Biochemist: The target is a DUF3786 domain-containing protein from Chloroflexota: MGLKDKKLVNLQEIEGAVSPHTRQIDMALKTRKEALEYVADVPKLAEFIGGKAESLGIGEDWAISKEIFPGVQVFFIFNRADDEFPSNLRVLFSGDRIKLMKGEDLAGFVILYVIHMLRYVRDSNPGKQLPEVCYRV

The starting nanobody is: EVQLVESGGGLVKPGGSLRLSCAASGFTDDNYVDAWFRQAPGKEREFVSKIDNFGYIDYADSVKGRFTISRDNAKNSLYLQMNSLRAEDTAVYYCARRVGSSGRKITIWGQGTLVTVSS

Co-folded model of the target and the binder:
């Protein structure tokens, strides 16, 4: 099943052409994405945040969905760095009740759960020197 | 036949600007990442910037704030606006498209366009 079959949308598609909270999400993801390289057990990360590991078939190394509001899911989509490309963390939304949520609330939930993922990274890697952002959770 | 063709390279003075273009043709994949890389003489190819099909953009720290990546989906074209150019930006610039699923990703490379920043 490819991405087109799941009706996934980004925040700009939800808020419209002027999407005041897209930059807020982008900043939160960019500053934290390297920490997610330290995730070894994706199903346990998913369980830790109360979400579900997903297979989206879009070239992702892993994806986790989280129902943030009844009828609204966020998808965290991660690609590891390799010898050519840096790591990448993206979020997309789905659900029949997306229209009931404001962009600021969607951005708030994204930030909340990415920080929670970093808490998992810190807790699951004792004794390792981790990116600084992992110690501010 | 898939193909990426760069254009827009040239000689420019420090502090100047240049716009690179990359035309893509023959691709059938719906999910891809478009990118610019560069290779200075005697150095390994390095990442410059990328944009994915969801619009997420990233830049190497060395070019952030000076370079802007963009894409025109109707023309299937990728662009790199380079401002405040420095001598260390001198390199062959490559357009690239990464396609494929997890575990089976491939990168298609253009032939490159030379950018020279010199007094």
């Amino acid at each position: 099943m490819g991405l087109k079959d799941k009706k996934l949308v980004n925040l700009q598609e939800i808020e419209g052409a002027v999407s005041p909270h897209t930059r807020q999400i982008d900043m939160a993801l960019k500053t934290r994405k390297e920490a997610l390289e330290y995730v070894a057990d994706v199903p346990k990360l998913a369980e830790f945040i109360g979400g579900k590991a997903e297979s989206l078939g879009i070239g992702e190394d892993w994806a986790i969905s989280k129902e943030i509001f009844p009828g609204v899911q966020v998808f965290f989509i991660f690609n590891r760095a390799d010898d050519e490309f840096p790591s990448n963390l993206r979020v997309l939304f789905s659900g029949d009740r997306i229209k009931l949520m404001k962009g600021e609330d969607l951005a708030g939930f994204v930030i909340l759960y990415v920080i929670h993922m970093l808490r998992y990274v810190r807790d699951s890697n004792p004794g390792k020197q981790l990116p600084e952002v992992c110690y501010r959770v | 036949e898939v193909q990426l063709v760069e254009s827009g390279g040239g000689l420019v003075k420090p502090g100047g600007s240049l716009r690179l273009s990359c035309a893509a043709s023959g691709f059938t994949d719906d999910n891809y990442v478009d990118a610019w890389f560069r290779q200075a003489p005697g150095k390994e190819r390095e990442f410059v910037s990328k944009i994915d099909n969801f619009g997420y953009i990233d830049y190497a720290d060395s070019v952030k704030g000076r370079f802007t990546i963009s894409r025109d989906n109707a023309k299937n074209s990728l662009y790199l606006q380079m401002n405040s150019l420095r001598a260390e930006d001198t390199a062959v610039y490559y357009c690239a498209r990464r396609v494929g699923s997890s575990g089976r990703k491939i990168t298609i490379w253009g032939q490159g366009t030379l950018v020279t920043v010199s007094s």

Structural biologist: All the structures and binding outcomes here are computational estimates, and none has been measured.

Biochemist: Numbering each chain sequentially, take binder F54→A with R98→K. In CDR2, F54 rests against target L3, I58, R90 and L92, with a backbone hydrogen bond to N10. In CDR3, R98 forms salt bridges with target D82 and E84 and lies against F85. Does the pair sacrifice binding strength?

Structural biologist: Yes, predicted strength is sacrificed, so the parent sequence stays. The pose shifts, A54 reaches only target I58, and K98 keeps D82 and F85 but loses E84. Either the missing ring or lysine's more limited hydrogen bonding could be responsible.

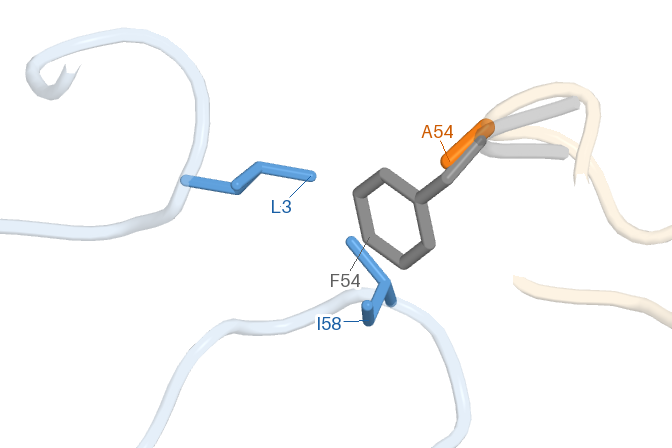
F54→A near target L3 and I58, with the old binder laid onto the new pose, the old side chain gray, the new one orange and target residues blue. These views use one predicted model apiece and draw its polar contacts as dashes; a bond that most other predictions lack is treated as absent in the text.

Biochemist: Binder D30 in CDR1 pairs with target K4, and binder S102 in CDR3 hydrogen-bonds to the backbone of target E60. Verdict on D30→K with S102→R?

Structural biologist: Neutral in the prediction, and neither is kept. Binder K30 finds no steady partner, while R102 makes a salt bridge to target D61 and a hydrogen bond to its backbone. The changes may cancel, or both may matter little.

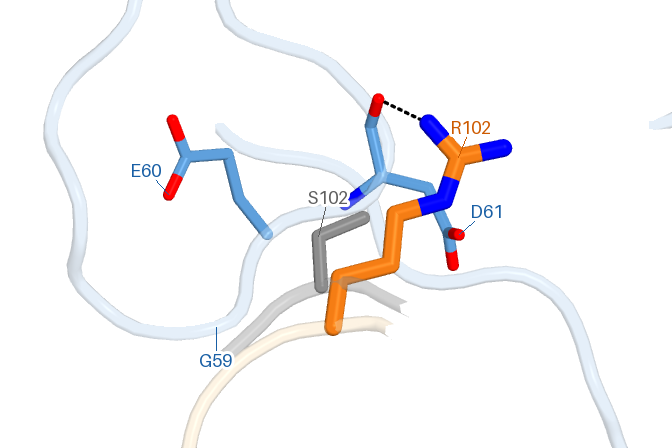
S102→R beside target G59, E60 and D61.

Biochemist: Binder Y56 in CDR2 leans on target R90 and hydrogen-bonds to the backbone of V91. How is the thermodynamic favourability of binding affected by Y56→S with S102→R?

Structural biologist: It is predicted to be about the same, so the parent sequence stands. S56 still meets target R90, and R102 has no steady contact. Binder D61 gains a salt bridge to target K30, while binder V33 and F54 lose target F85 and R90, respectively. The tyrosine ring seems dispensable.

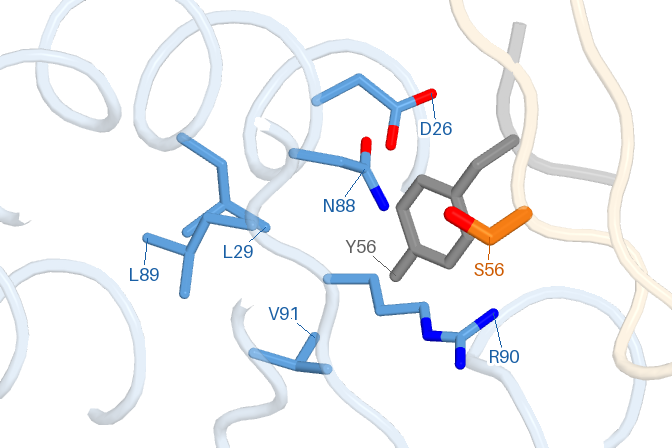
Y56→S among target D26, N88, R90 and V91.

Biochemist: Binder N31 in CDR1 sits against target I58. Does N31→V sacrifice binding strength?

Structural biologist: No, predicted strength is preserved, though the replacement is not adopted. Valine also sits against target I58, so making that contact more hydrophobic apparently adds little by itself.

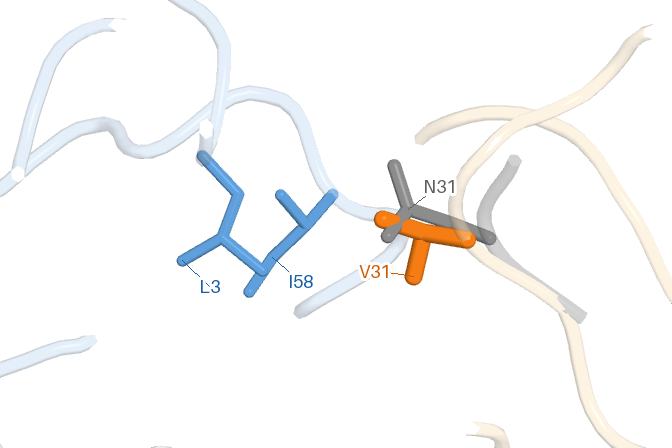
N31→V near target L3 and I58.

Biochemist: Back to the binder residues touching target K4 and the E60 backbone. Verdict on D30→T with S102→R?

Structural biologist: Neutral as modelled, and the parent sequence remains. Neither new residue holds a steady contact, which suggests that the original salt bridge and hydrogen bond contribute little.

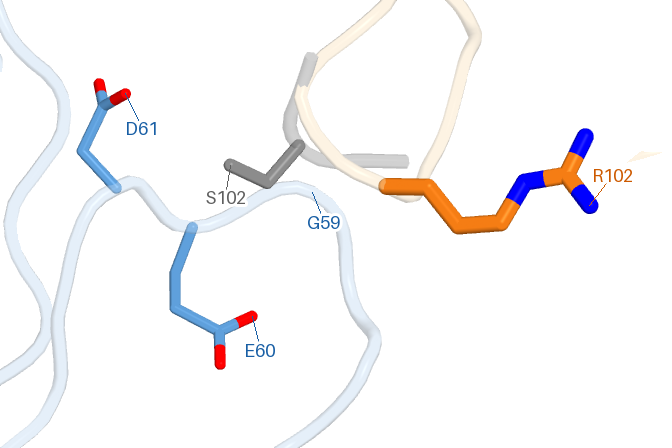
S102→R with target G59, E60 and D61.

Biochemist: Binder N53 in CDR2 has no steady partner, whereas R98 engages target D82, E84 and F85. How is the favourability of binding affected by N53→W with R98→S?

Structural biologist: It goes down sharply in the prediction, and the candidate is dropped. No reliable pose emerges, so new contacts cannot be described. Serine lacks arginine's charge and reach, a plausible cause, but the bulky tryptophan could also interfere.

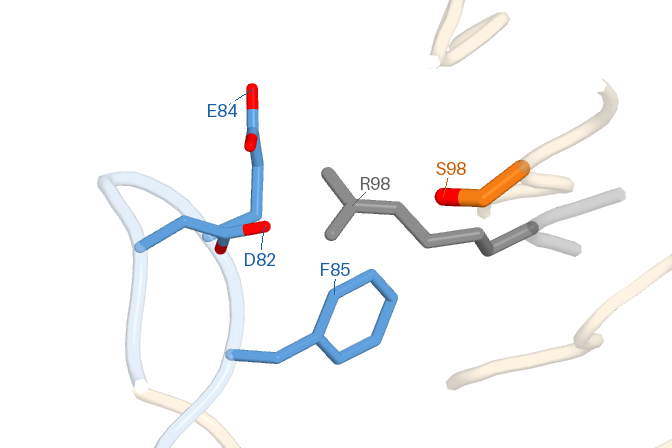
R98→S with target D82, E84 and F85.

Biochemist: Does S102→R alone, replacing the serine that bonds to the target's E60 backbone, sacrifice binding strength?

Structural biologist: No, computed strength is preserved, and the parent sequence is unchanged. The arginine settles on no target residue, so this position appears to tolerate losing its contact.

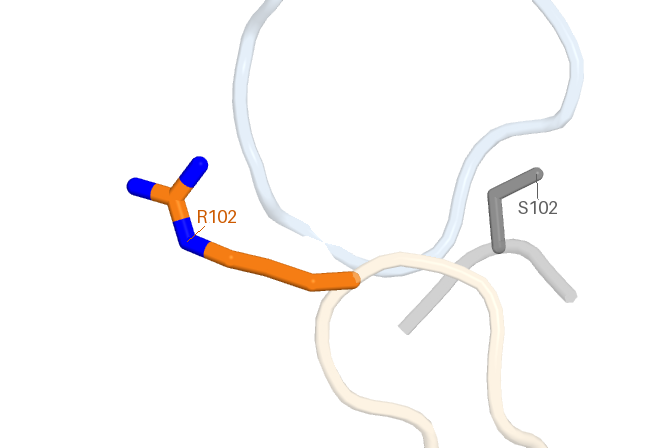
S102→R with the old binder laid onto the new pose and no target residue close enough to draw.

Biochemist: Binder D58 in CDR2 forms salt bridges with target K30 and K33, as binder R98 does with target D82 and E84. Verdict on D58→N with R98→S?

Structural biologist: Strongly detrimental by prediction, so both are discarded. The binder cannot be placed with confidence. Neutralising both residues probably removes charge pairing at two separate patches, though their shares of the loss cannot be separated.

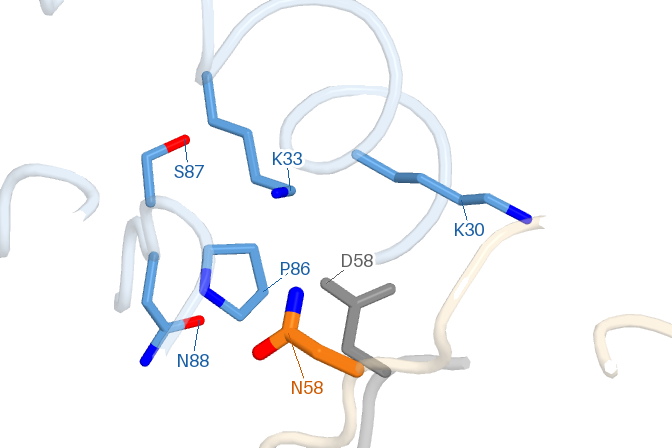
D58→N with target K30, K33, P86 and N88.

Biochemist: How is the favourability of binding affected by N53→T with Y56→D? Binder N53 has no steady contact, and Y56 touches target R90 and the V91 backbone.

Structural biologist: It is predicted to go up, and both replacements enter the parent sequence. T53 has no steady partner either, while D56 stays against target R90 and hydrogen-bonds to N88. Elsewhere, binder S102 gains a hydrogen bond to target D61, some packing is lost, and binder K50 comes close to the like-charged target R90. A small acidic side chain may suit this polar spot beside an arginine, but neither replacement is tested alone.

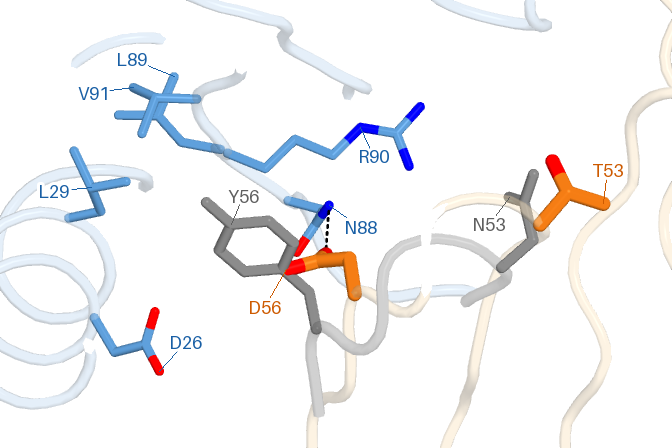
Y56→D and N53→T with target D26, N88, R90 and V91.

Biochemist: Binder N31 touches target I58, and G55 in the binder's CDR2 has no steady partner. Does N31→Y with G55→D sacrifice binding strength?

Structural biologist: No, predicted strength improves, and this candidate becomes the parent sequence. Y31 keeps target I58 and adds a hydrogen bond to R90, while D55 only grazes target N10. Binder D30 pairs with target K4 again, and binder K50 no longer crowds target R90, although F54 loses target I58. Tyrosine's ability to pack and hydrogen-bond at once may help, as may the added negative charge.

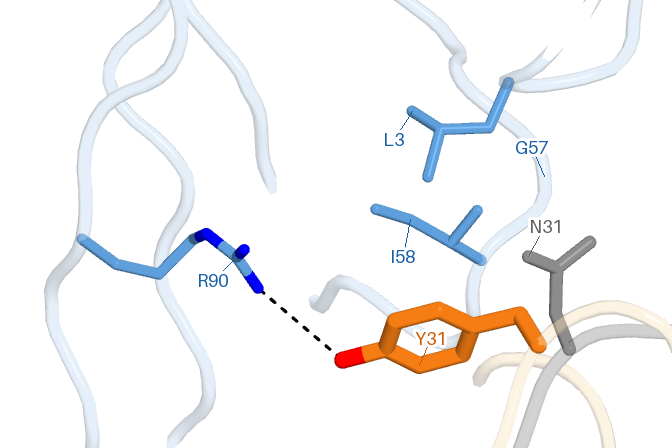
N31→Y among target L3, G57, I58 and R90.

Biochemist: Binder I57 in CDR2 makes a backbone hydrogen bond to target K30. Verdict on I57→T?

Structural biologist: Neutral as computed, so isoleucine stays. Threonine keeps the bond, as one might expect of a backbone contact. The salt bridges from binder D30 to target K4 and binder K105 to target D61 disappear at no evident cost.

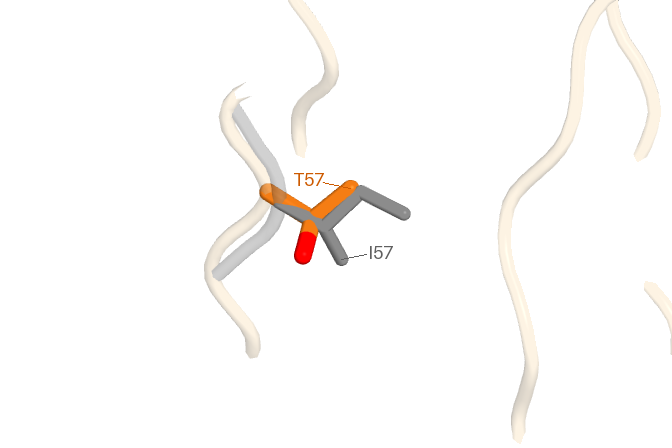
I57→T, with no target residue near enough to draw.

Biochemist: Binder Y31 lies against target I58 and bonds to R90. How is the favourability of binding affected by Y31→E?

Structural biologist: It goes down in the prediction, so tyrosine is retained. Glutamate still touches target I58, but the bond to R90 goes, along with binder D30's salt bridge to target K4. Since asparagine and valine behave alike here in the earlier background, the cost may come from losing the ring or putting a charge beside a hydrophobic residue.

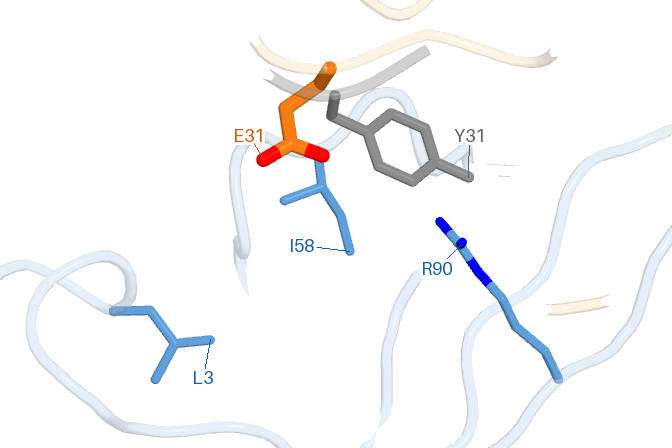
Y31→E near target L3, I58 and R90.

Biochemist: Binder D56 touches target N88 and R90, close to the like-charged D26, and binder R98 still holds target D82, E84 and F85. Does D56→E with R98→I sacrifice binding strength?

Structural biologist: Yes, a great deal of predicted strength is lost, and the parent sequence stays. There is no trustworthy pose to inspect. Isoleucine cannot replace arginine's salt bridges, which is a likely cause, although the longer acid at 56 may also fit poorly.

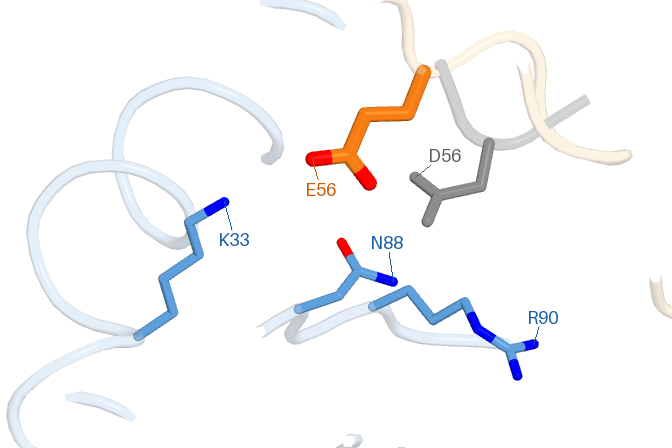
D56→E with target K33, N88 and R90.

Biochemist: Binder S102 now only brushes target G59, E60 and D61. Verdict on S102→K?

Structural biologist: Neutral in the model, and it is not carried forward. K102 hydrogen-bonds to the backbone of target D61, while binder K105 loses its salt bridge to that residue. As with arginine, a positive charge here seems to bring no net benefit.

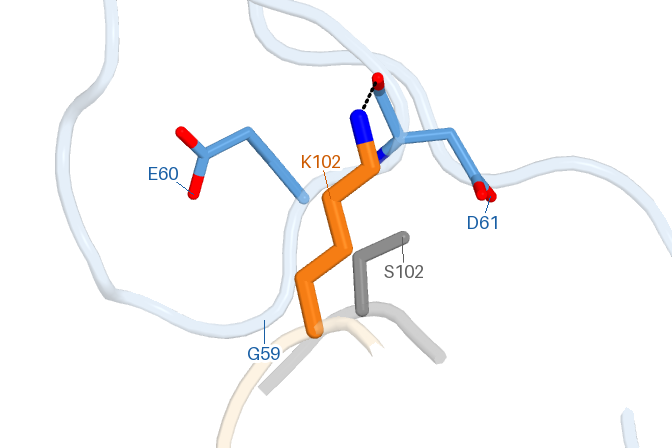
S102→K beside target G59, E60 and D61.

Biochemist: Binder D30 has its salt bridge to target K4. How is the favourability of binding affected by D30→E?

Structural biologist: It is essentially unaffected in the prediction, so aspartate stays. Glutamate makes only glancing contact with target G2, L3 and K4. Once again, that salt bridge looks optional.

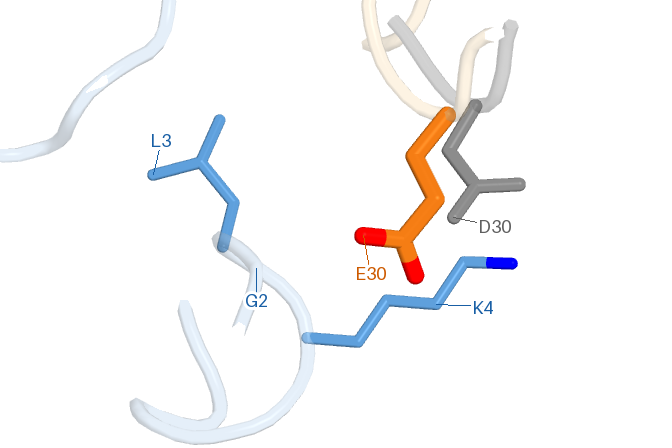
D30→E near target G2, L3 and K4.

Biochemist: Binder S101 in CDR3 just reaches target G59. Does S101→T sacrifice binding strength?

Structural biologist: No, modelled strength is preserved, and the parent sequence stands. Threonine skims target G57 and G59, and binder K105 loses its salt bridge to target D61. The extra methyl group probably buries too little surface to matter.

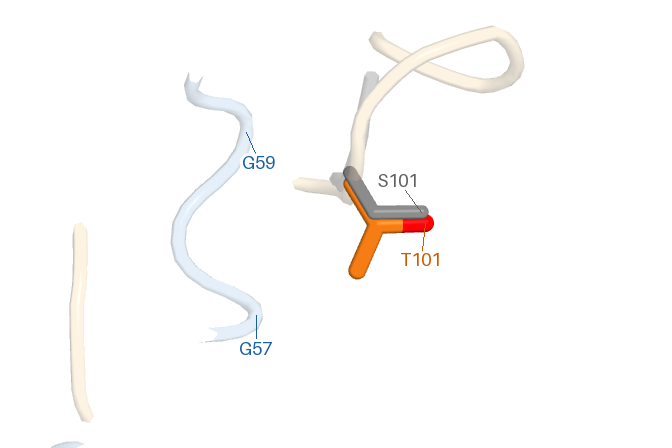
S101→T beside target G57 and G59.

Biochemist: Binder G100 in CDR3 makes only faint contact with target I58 and G59. Verdict on G100→V?

Structural biologist: Beneficial by prediction, and it joins the parent sequence. Valine nestles against target I58, and binder V33 and F47 gain contact with target F85, although Y31 loses its hydrogen bond to target R90. The side chain probably covers hydrophobic surface that glycine leaves open, and it may also stiffen the loop.

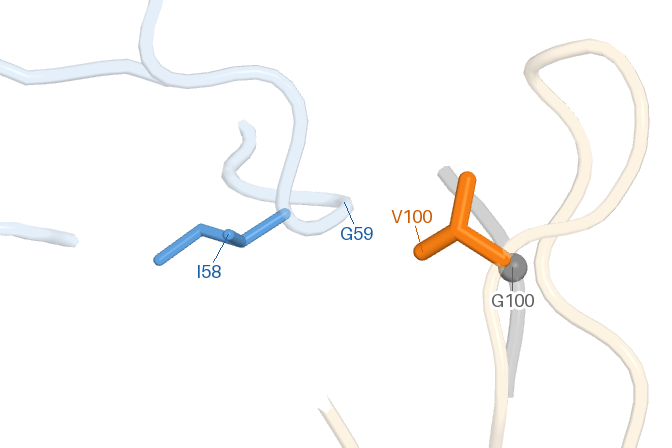
G100→V beside target I58 and G59.

Biochemist: Which sequence comes out best overall?

Structural biologist: The one carrying N31→Y, N53→T, G55→D, Y56→D and G100→V. It has a confidently modelled interface and is predicted to bind far better than the start: EVQLVESGGGLVKPGGSLRLSCAASGFTDDYYVDAWFRQAPGKEREFVSKIDTFDDIDYADSVKGRFTISRDNAKNSLYLQMNSLRAEDTAVYYCARRVVSSGRKITIWGQGTLVTVSS

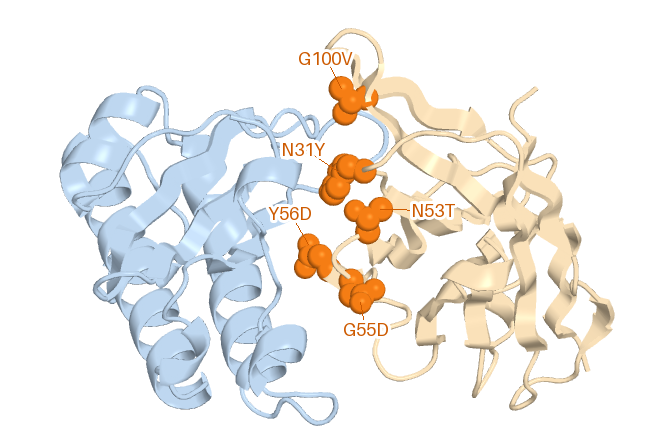
The whole final complex, with the target pale blue, the binder pale orange and side chains that differ from the start as orange spheres.

Biochemist: What does this target want from a binder?

Structural biologist: The predictions favour hydrophobic cover for the target's nonpolar patches. Binder Y31 and V100 meet target I58, with Y31 also reaching L3, and binder F54 lies against target L3, L8 and L92. Binder V33, A35, F37 and F47 gather around target F85. Single replacements give the clearest support to valine over glycine at 100 and tyrosine over glutamate at 31.

They also favour matched charges and hydrogen bonds around those patches: binder R98 with target D82 and E84, binder D52 with target R90, binder D58 with target K30 and K33, and binder D56 with target N88. The case for D52 and the residues around target F85 rests on modelled contacts alone, and the separate contributions of binder T53, D55 and D56 are unresolved.

Above all, the predictions argue against replacing binder R98. Every candidate lacking it fares worse, and far worse when the positive charge goes, though each also carries a second replacement. With the same caveat, avoid shrinking F54 or neutralising D58. The replacements tried at binder positions 30, 57, 101 and 102 change little, so the predictions favour keeping the central salt bridges and covering target I58 over adding charges at the edges.